Interviewer: The target is a DUF4476 domain-containing protein from a Gemmatimonadota bacterium.

Target sequence: MLKIGVKLGWNFPAIRDDDLISYAEVCSSDRDRNEMMEVVAPHFEGGFTQWSATRLLWAFTFDSGRLDAVELFQEELQELSEQDRRYILREFSQGSSREKAEELLLR

Starting minibinder: MRLKKLIKVSKEEAKRILKENGIDPEIVDIVASFSKPVIVSFPLPSEGGKERYLHLIRASGKLYIGFFEN

Predicted starting complex, target first:
Amino acid sequence: MLKIGVKLGWNFPAIRDDDLISYAEVCSSDRDRNEMMEVVAPHFEGGFTQWSATRLLWAFTFDSGRLDAVELFQEELQELSEQDRRYILREFSQGSSREKAEELLLR
Amino acid sequence: MRLKKLIKVSKEEAKRILKENGIDPEIVDIVASFSKPVIVSFPLPSEGGKERYLHLIRASGKLYIGFFEN
């Protein structure tokens, strides 16, 4: 069963990390970006590199949007090394947003 | 499979693009009527032996079209 949205067709092409970034960048607000990420996430394959995760977070304007993206892709981001996960947390301002992101990625 | 082109489209632009690619443009009205985000994938005729797809996406009341090529 699809997580969000309706999947139609039998041979849905895999969406890669560079594609996710393009989907985020075509949107004009973080609200749109988060909803776009939710509709495409079920088709995402291949995981992130530290760089592509960083670029995805860069596509968002606010930490709240970034945090929602981290929550959505938590399993895939947890596949990165601990060093890489600590590195991408630098994209959050110090404070509650970073603390929440640390809870998702470091524990 | 790689995303080759991704654009935000009006309903009229989406209908033209689907029609140009042999897809029923009334599908745009159906997709636009959904209250939830949706993505629909349509296979396109191969070019140079490469598989091609068109994605029609509705998110946050907006429409997008993406073209994929293998």

Designer: Every structure and binding effect discussed here is computed, not measured.

Interviewer: Does the binder's grip weaken or strengthen with phenylalanine in place of Leu3 and serine in place of Phe68?

Designer: Leu3 makes a backbone hydrogen bond to target Asp19, and Phe68 rests against target Tyr23. The predicted grip weakens. The binder shifts, Phe3 finds no lasting partner, and Ser68 only grazes target Pro13. Either loss could be responsible. The starting design remains our reference, the best so far.

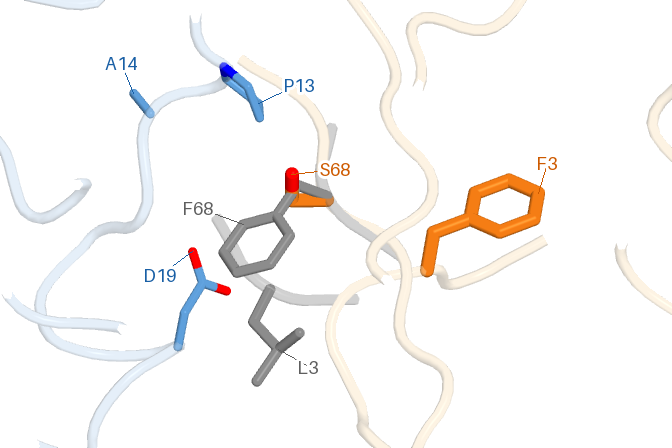
Binder Phe3 and Ser68 (orange) near target Pro13 and Asp19 (blue), with the old side chains (gray) overlaid on the new pose. Here and below, any dashes link polar atoms that lie close in one sampled model; the text goes by what most predictions agree on, which may be fewer bonds.

Interviewer: Explain what phenylalanine in place of Leu6 and alanine in place of Ser60 do.

Designer: Leu6, on the binder's first strand, meets target Ser22, Tyr23 and Val26. Ser60, in a loop, hydrogen-bonds to target Asp32 and Glu35. The pair impairs predicted binding. No reliable pose emerges, so crowding by the ring and loss of the hydroxyl are only possibilities.

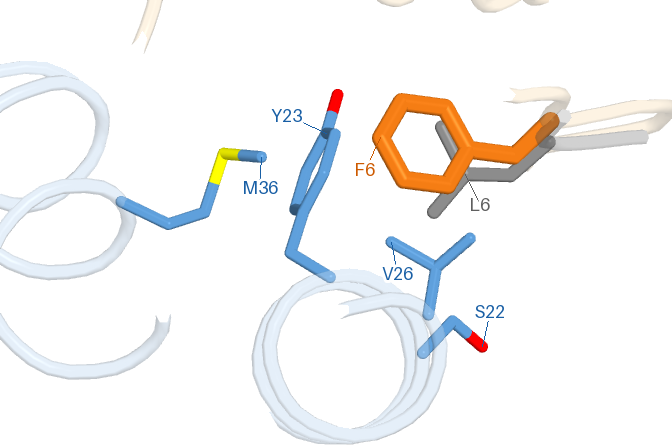
Phenylalanine in place of binder Leu6, near target Ser22, Tyr23 and Val26.

Interviewer: Does affinity improve with threonine in place of Val38 and phenylalanine in place of Ser60?

Designer: Val38 touches target Val6, while Ser60 bonds to those two acidic residues. No, predicted affinity drops. Thr38 just brushes target Val39, and binder Val40 leaves target Leu8. Phe60 lies against target Arg31, Asp32 and Glu35, keeping only the backbone bond to Glu35. A greasy ring probably suits this charged patch poorly.

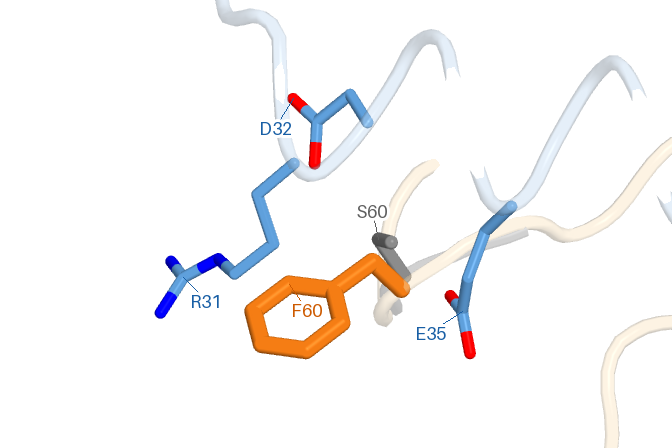
Phenylalanine in place of binder Ser60, near target Arg31, Asp32 and Glu35.

Interviewer: Is the target held more firmly with phenylalanine in place of the binder's Tyr64?

Designer: Tyr64, on the fourth strand, covers target Val26 and Met36. No, less firmly, by prediction. Phe64 keeps both contacts, so they don't explain why the hydroxyl seems to matter.

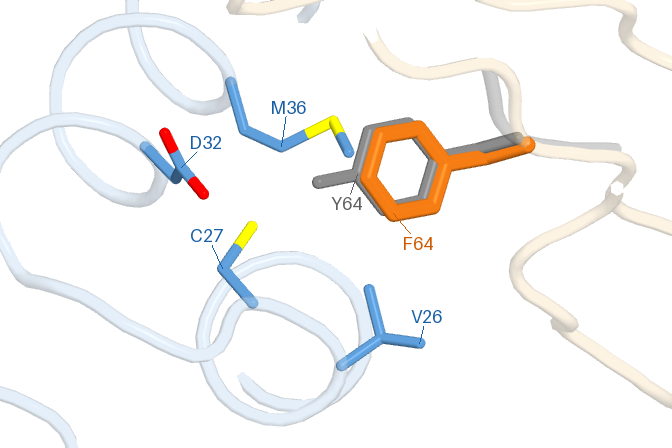
Phenylalanine in place of binder Tyr64, near target Val26, Asp32 and Met36.

Interviewer: Does phenylalanine in place of His55 weaken or strengthen the binder's grip?

Designer: His55, on the third strand, sits against target loop residues Phe12 and Pro13. The modelled grip weakens. Phe55 keeps those partners, though binder Val38 loses target Val6. Histidine's smaller, polar ring may fit better here.

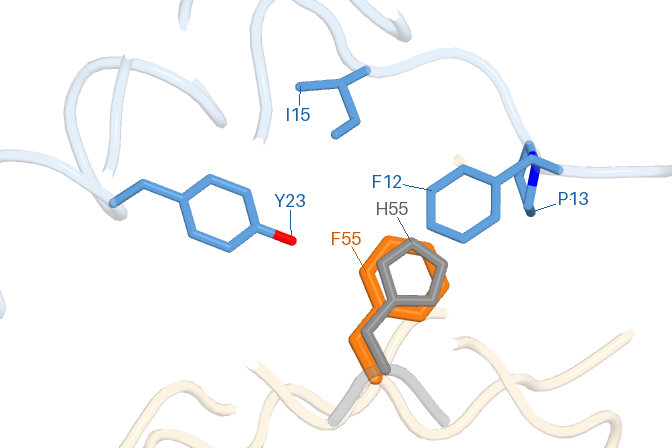
Phenylalanine in place of binder His55, near target Phe12, Pro13 and Tyr23.

Interviewer: What do glutamine in place of Ile7 and serine in place of Phe68 do?

Designer: Ile7 hardly reaches target Val26, while Phe68 leans on target Tyr23. They impair computed binding. The binder's placement is uncertain, but losing the aromatic ring is a plausible cost.

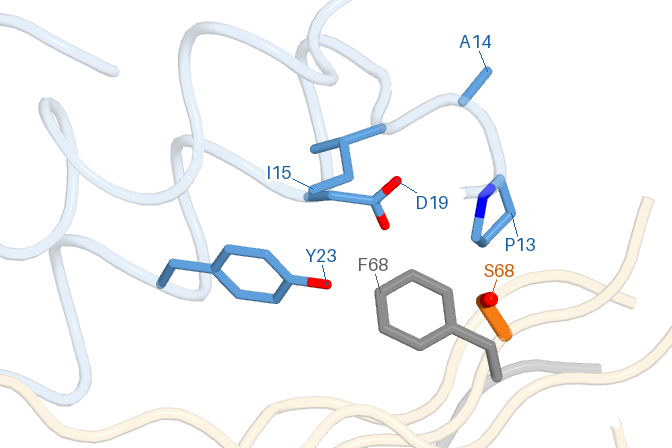
Serine in place of binder Phe68, near target Pro13, Asp19 and Tyr23.

Interviewer: Do tyrosine in place of Pro37 and glutamine in place of Ile39 improve affinity?

Designer: Both original residues touch target Val39, and Ile39, on the binder's second strand, also meets target Phe12. No, predicted affinity drops sharply, with no dependable pose. Glutamine may be too polar for this hydrophobic patch, and removing proline may loosen the loop.

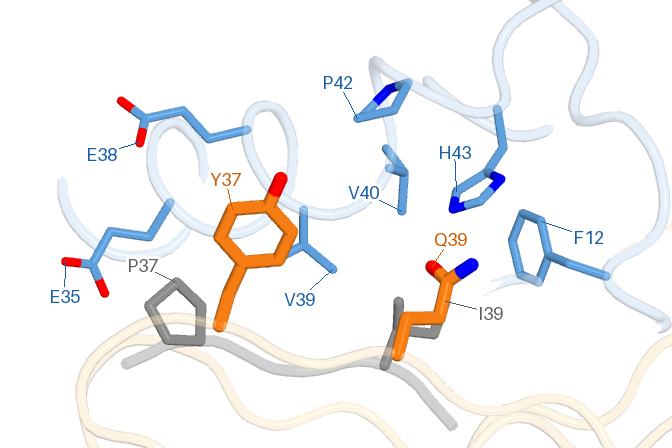
Binder replacements Tyr37 and Gln39, near target Phe12, Val39 and His43.

Interviewer: How does the grip respond to leucine in place of Val40 and valine in place of Ala59?

Designer: Val40 contacts target Leu8, and Ala59 contacts target Glu35. The predicted grip strengthens greatly, and this variant becomes the reference. Val59 spans target Asp32, Glu35 and Met36, whereas Leu40 only skims target Phe12. Valine plausibly fills space against the helix, though neither replacement is tested alone.

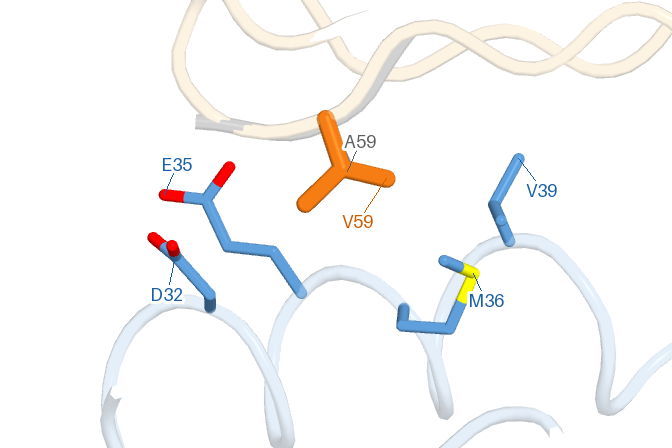
Valine in place of binder Ala59, near target Asp32, Glu35 and Met36.

Interviewer: Explain the effect of tyrosine in place of Val38 and aspartate in place of Phe68.

Designer: Val38 now only grazes target Val39, and Phe68 meets target Pro13 and Tyr23. The pair impairs predicted binding. Tyr38 adds no contact, Asp68 scarcely reaches Pro13, and binder His55 loses a hydrogen bond it makes to target Tyr23 in the reference. Aspartate probably sacrifices packing and may be repelled by target Asp19.

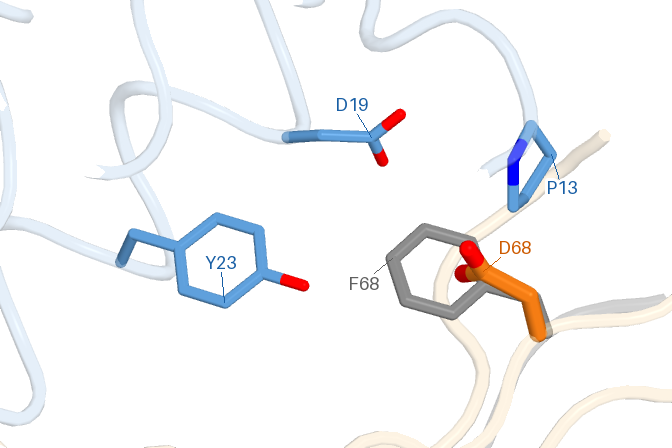
Aspartate in place of binder Phe68, near target Pro13, Asp19 and Tyr23.

Interviewer: Is affinity higher with tyrosine in place of Leu6 and lysine in place of Phe68?

Designer: Leu6 lies along target Ser22, Tyr23 and Val26, and Phe68 spans target Pro13 and Tyr23. No, computed affinity falls steeply. The binder shifts, Tyr6 misses Val26, and binder His55 leaves Pro13. Lys68 keeps Pro13 and forms a salt bridge with target Asp19, which apparently cannot repay the lost packing.

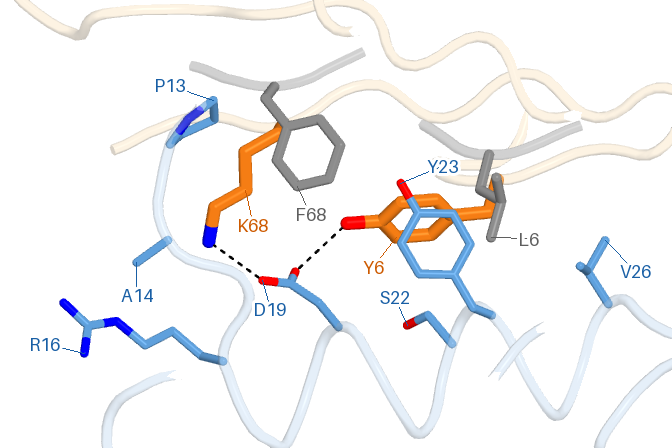
Binder replacements Tyr6 and Lys68, near target Pro13, Asp19, Ser22 and Tyr23.

Interviewer: Does the binder hold more firmly with tyrosine in place of Leu6 and valine in place of Ile39?

Designer: Leu6 sits on that same helix, and Ile39 touches target Phe12 and Val39. No, the predicted hold is far less firm. Without a trustworthy pose, I can only suggest that tyrosine is too bulky or valine too short.

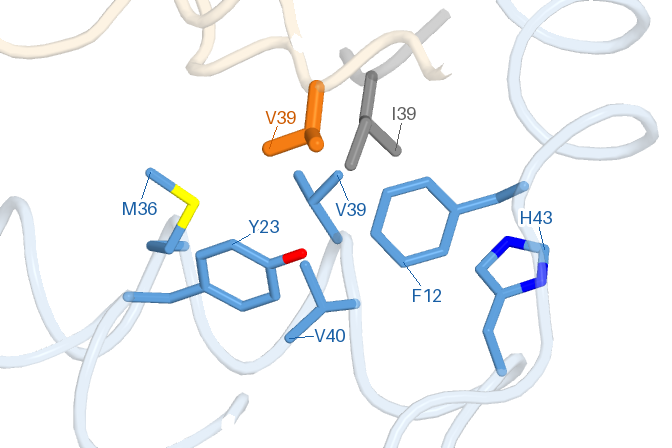
Valine in place of binder Ile39, near target Phe12 and Val39.

Interviewer: Does glutamine in place of Lys62 loosen or tighten the grip?

Designer: Binder Lys62 forms a salt bridge with target Asp32. The modelled grip loosens. Gln62 has no stable partner, so losing the charge pair likely outweighs new contacts from binder Lys8 to target Ser28 and binder Leu40 to target Ile4.

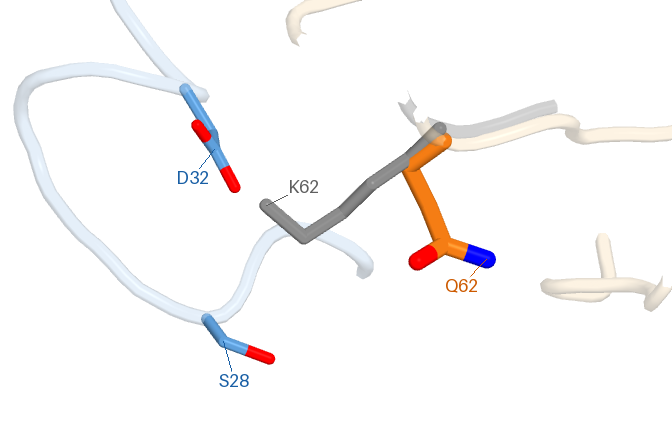
Glutamine in place of binder Lys62, near target Ser28 and Asp32.

Interviewer: What does aspartate in place of Asn70 do?

Designer: Asn70 ends the binder and has no persistent target contact. The replacement enhances predicted binding and joins the reference. Asp70 makes no steady contact either. Binder Leu3 gains packing against target Tyr23, but the contacts offer no direct explanation.

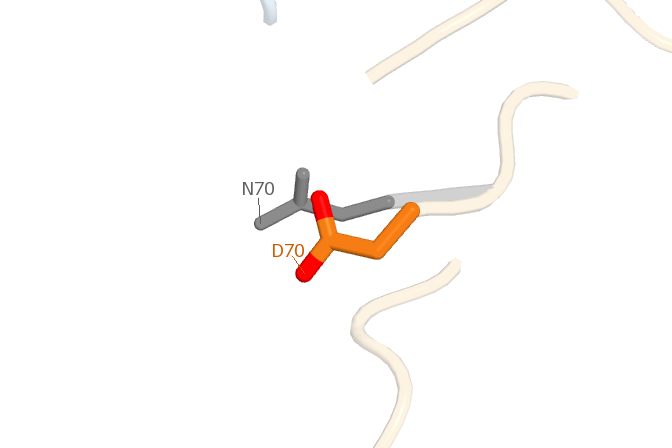
Aspartate in place of binder Asn70, with no target residue close enough to draw.

Interviewer: Does affinity improve with alanine in place of His55 and tryptophan in place of Tyr64?

Designer: His55 touches target Phe12 and Pro13 and hydrogen-bonds to target Tyr23, while Tyr64 covers target Val26 and Met36. No, expected affinity drops greatly, and the pose is unresolved. Alanine may leave a hollow, and tryptophan may crowd its site.

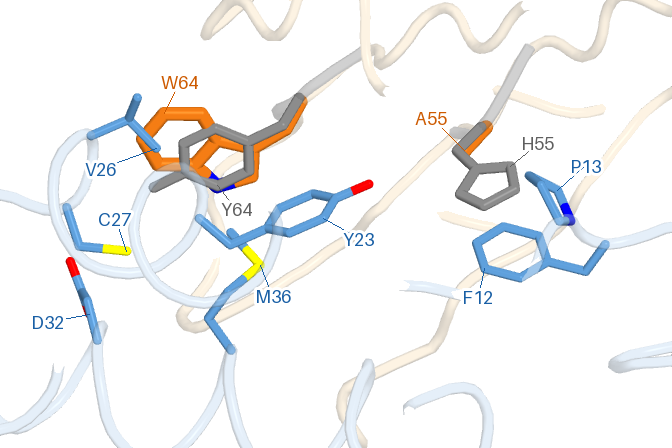
Binder replacements Ala55 and Trp64, near target Phe12, Tyr23, Val26 and Met36.

Interviewer: Does the binder hold more firmly with alanine in place of Gly66 and tyrosine in place of Phe68?

Designer: Gly66 has no regular partner, and Phe68 meets target Pro13, Ile15 and Tyr23. Yes, more firmly, by prediction, so both are carried forward. Ala66 reaches Tyr23, while Tyr68 rests on target Pro13 and Asp19 and hydrogen-bonds to Asp19 and Tyr23. The added methyl, the hydroxyl or both seem to outweigh contacts lost by binder Leu3 and Phe42.

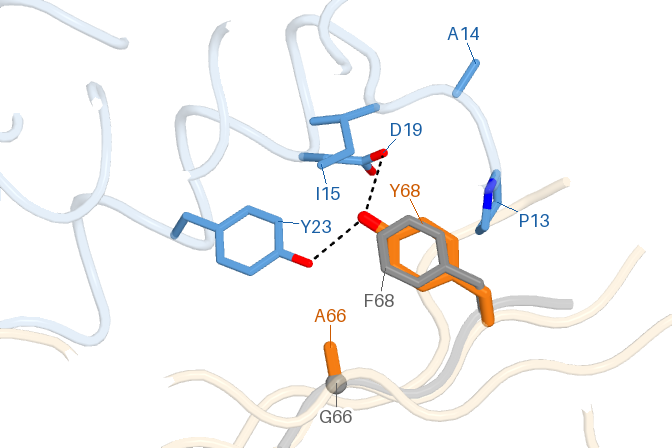
Binder replacements Ala66 and Tyr68, near target Pro13, Asp19 and Tyr23.

Interviewer: Do isoleucine in place of Leu44 and valine in place of Ile57 weaken or strengthen the grip?

Designer: Leu44, in a binder loop, has no consistent contact, while Ile57 sits against target Tyr23 and Met36. The predicted grip weakens greatly. Val57 loses Met36 and the binder shifts. Target Glu35 gains a salt bridge to binder Lys36 but loses its packing with binder Val59 and backbone bond with binder Ser60. Shortening Ile57 is the likelier cause, though it is not isolated.

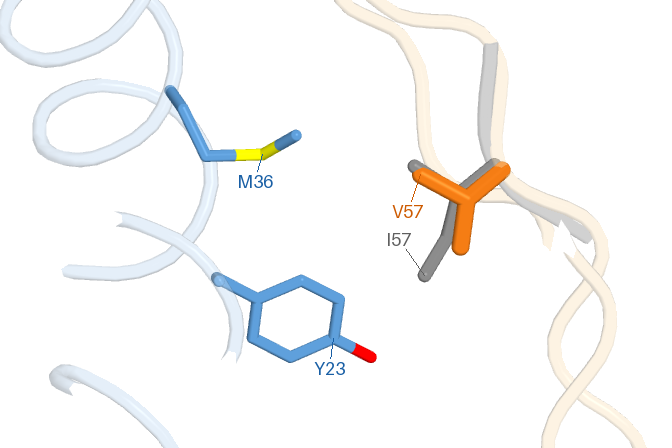
Valine in place of binder Ile57, near target Tyr23 and Met36, with the old binder overlaid on the new pose.

Interviewer: Which design comes out best overall?

Designer: The one carrying Leu40, Val59, Ala66, Tyr68 and Asp70. It is predicted to bind far better than the start, with a confidently modelled interface.

Its sequence: MRLKKLIKVSKEEAKRILKENGIDPEIVDIVASFSKPVILSFPLPSEGGKERYLHLIRVSGKLYIAFYED

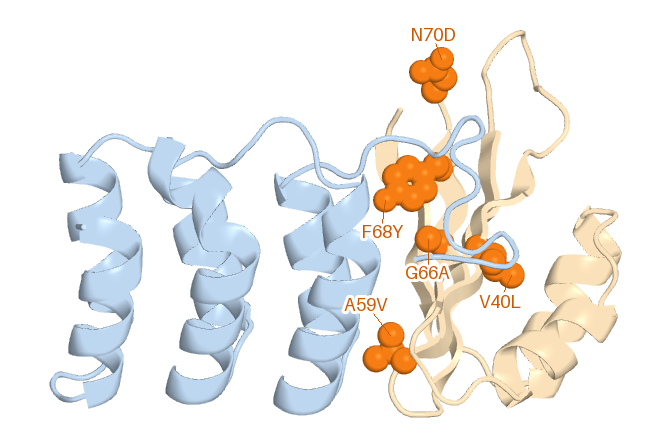
The final complex, with the target pale blue, the binder pale orange and side chains that differ from the start as orange spheres.

Interviewer: What does this target want from a binder?

Designer: The predictions favor closely fitted hydrophobic side chains against the target's helices: binder Leu6, Ile57 and Tyr64 around target Tyr23, Val26 and Met36, and binder Ile39 against target Val39 and the loop residue Phe12. Binder Val59 and Ala66 add packing with little bulk, though each arrives with another replacement.

They also favor matched polar groups: binder Lys62 for target Asp32, binder Ser60 for target Asp32 and Glu35, and binder Tyr68 for target Asp19 and Tyr23. Single replacements support keeping the charge of Lys62, and preferring binder His55 and Tyr64 over phenylalanine.

Less certainly, because the evidence comes from paired replacements, they disfavor aromatic rings at binder positions 6 and 60, shorter side chains at 39 and 57, a polar one at 39, and giving up the ring at 68.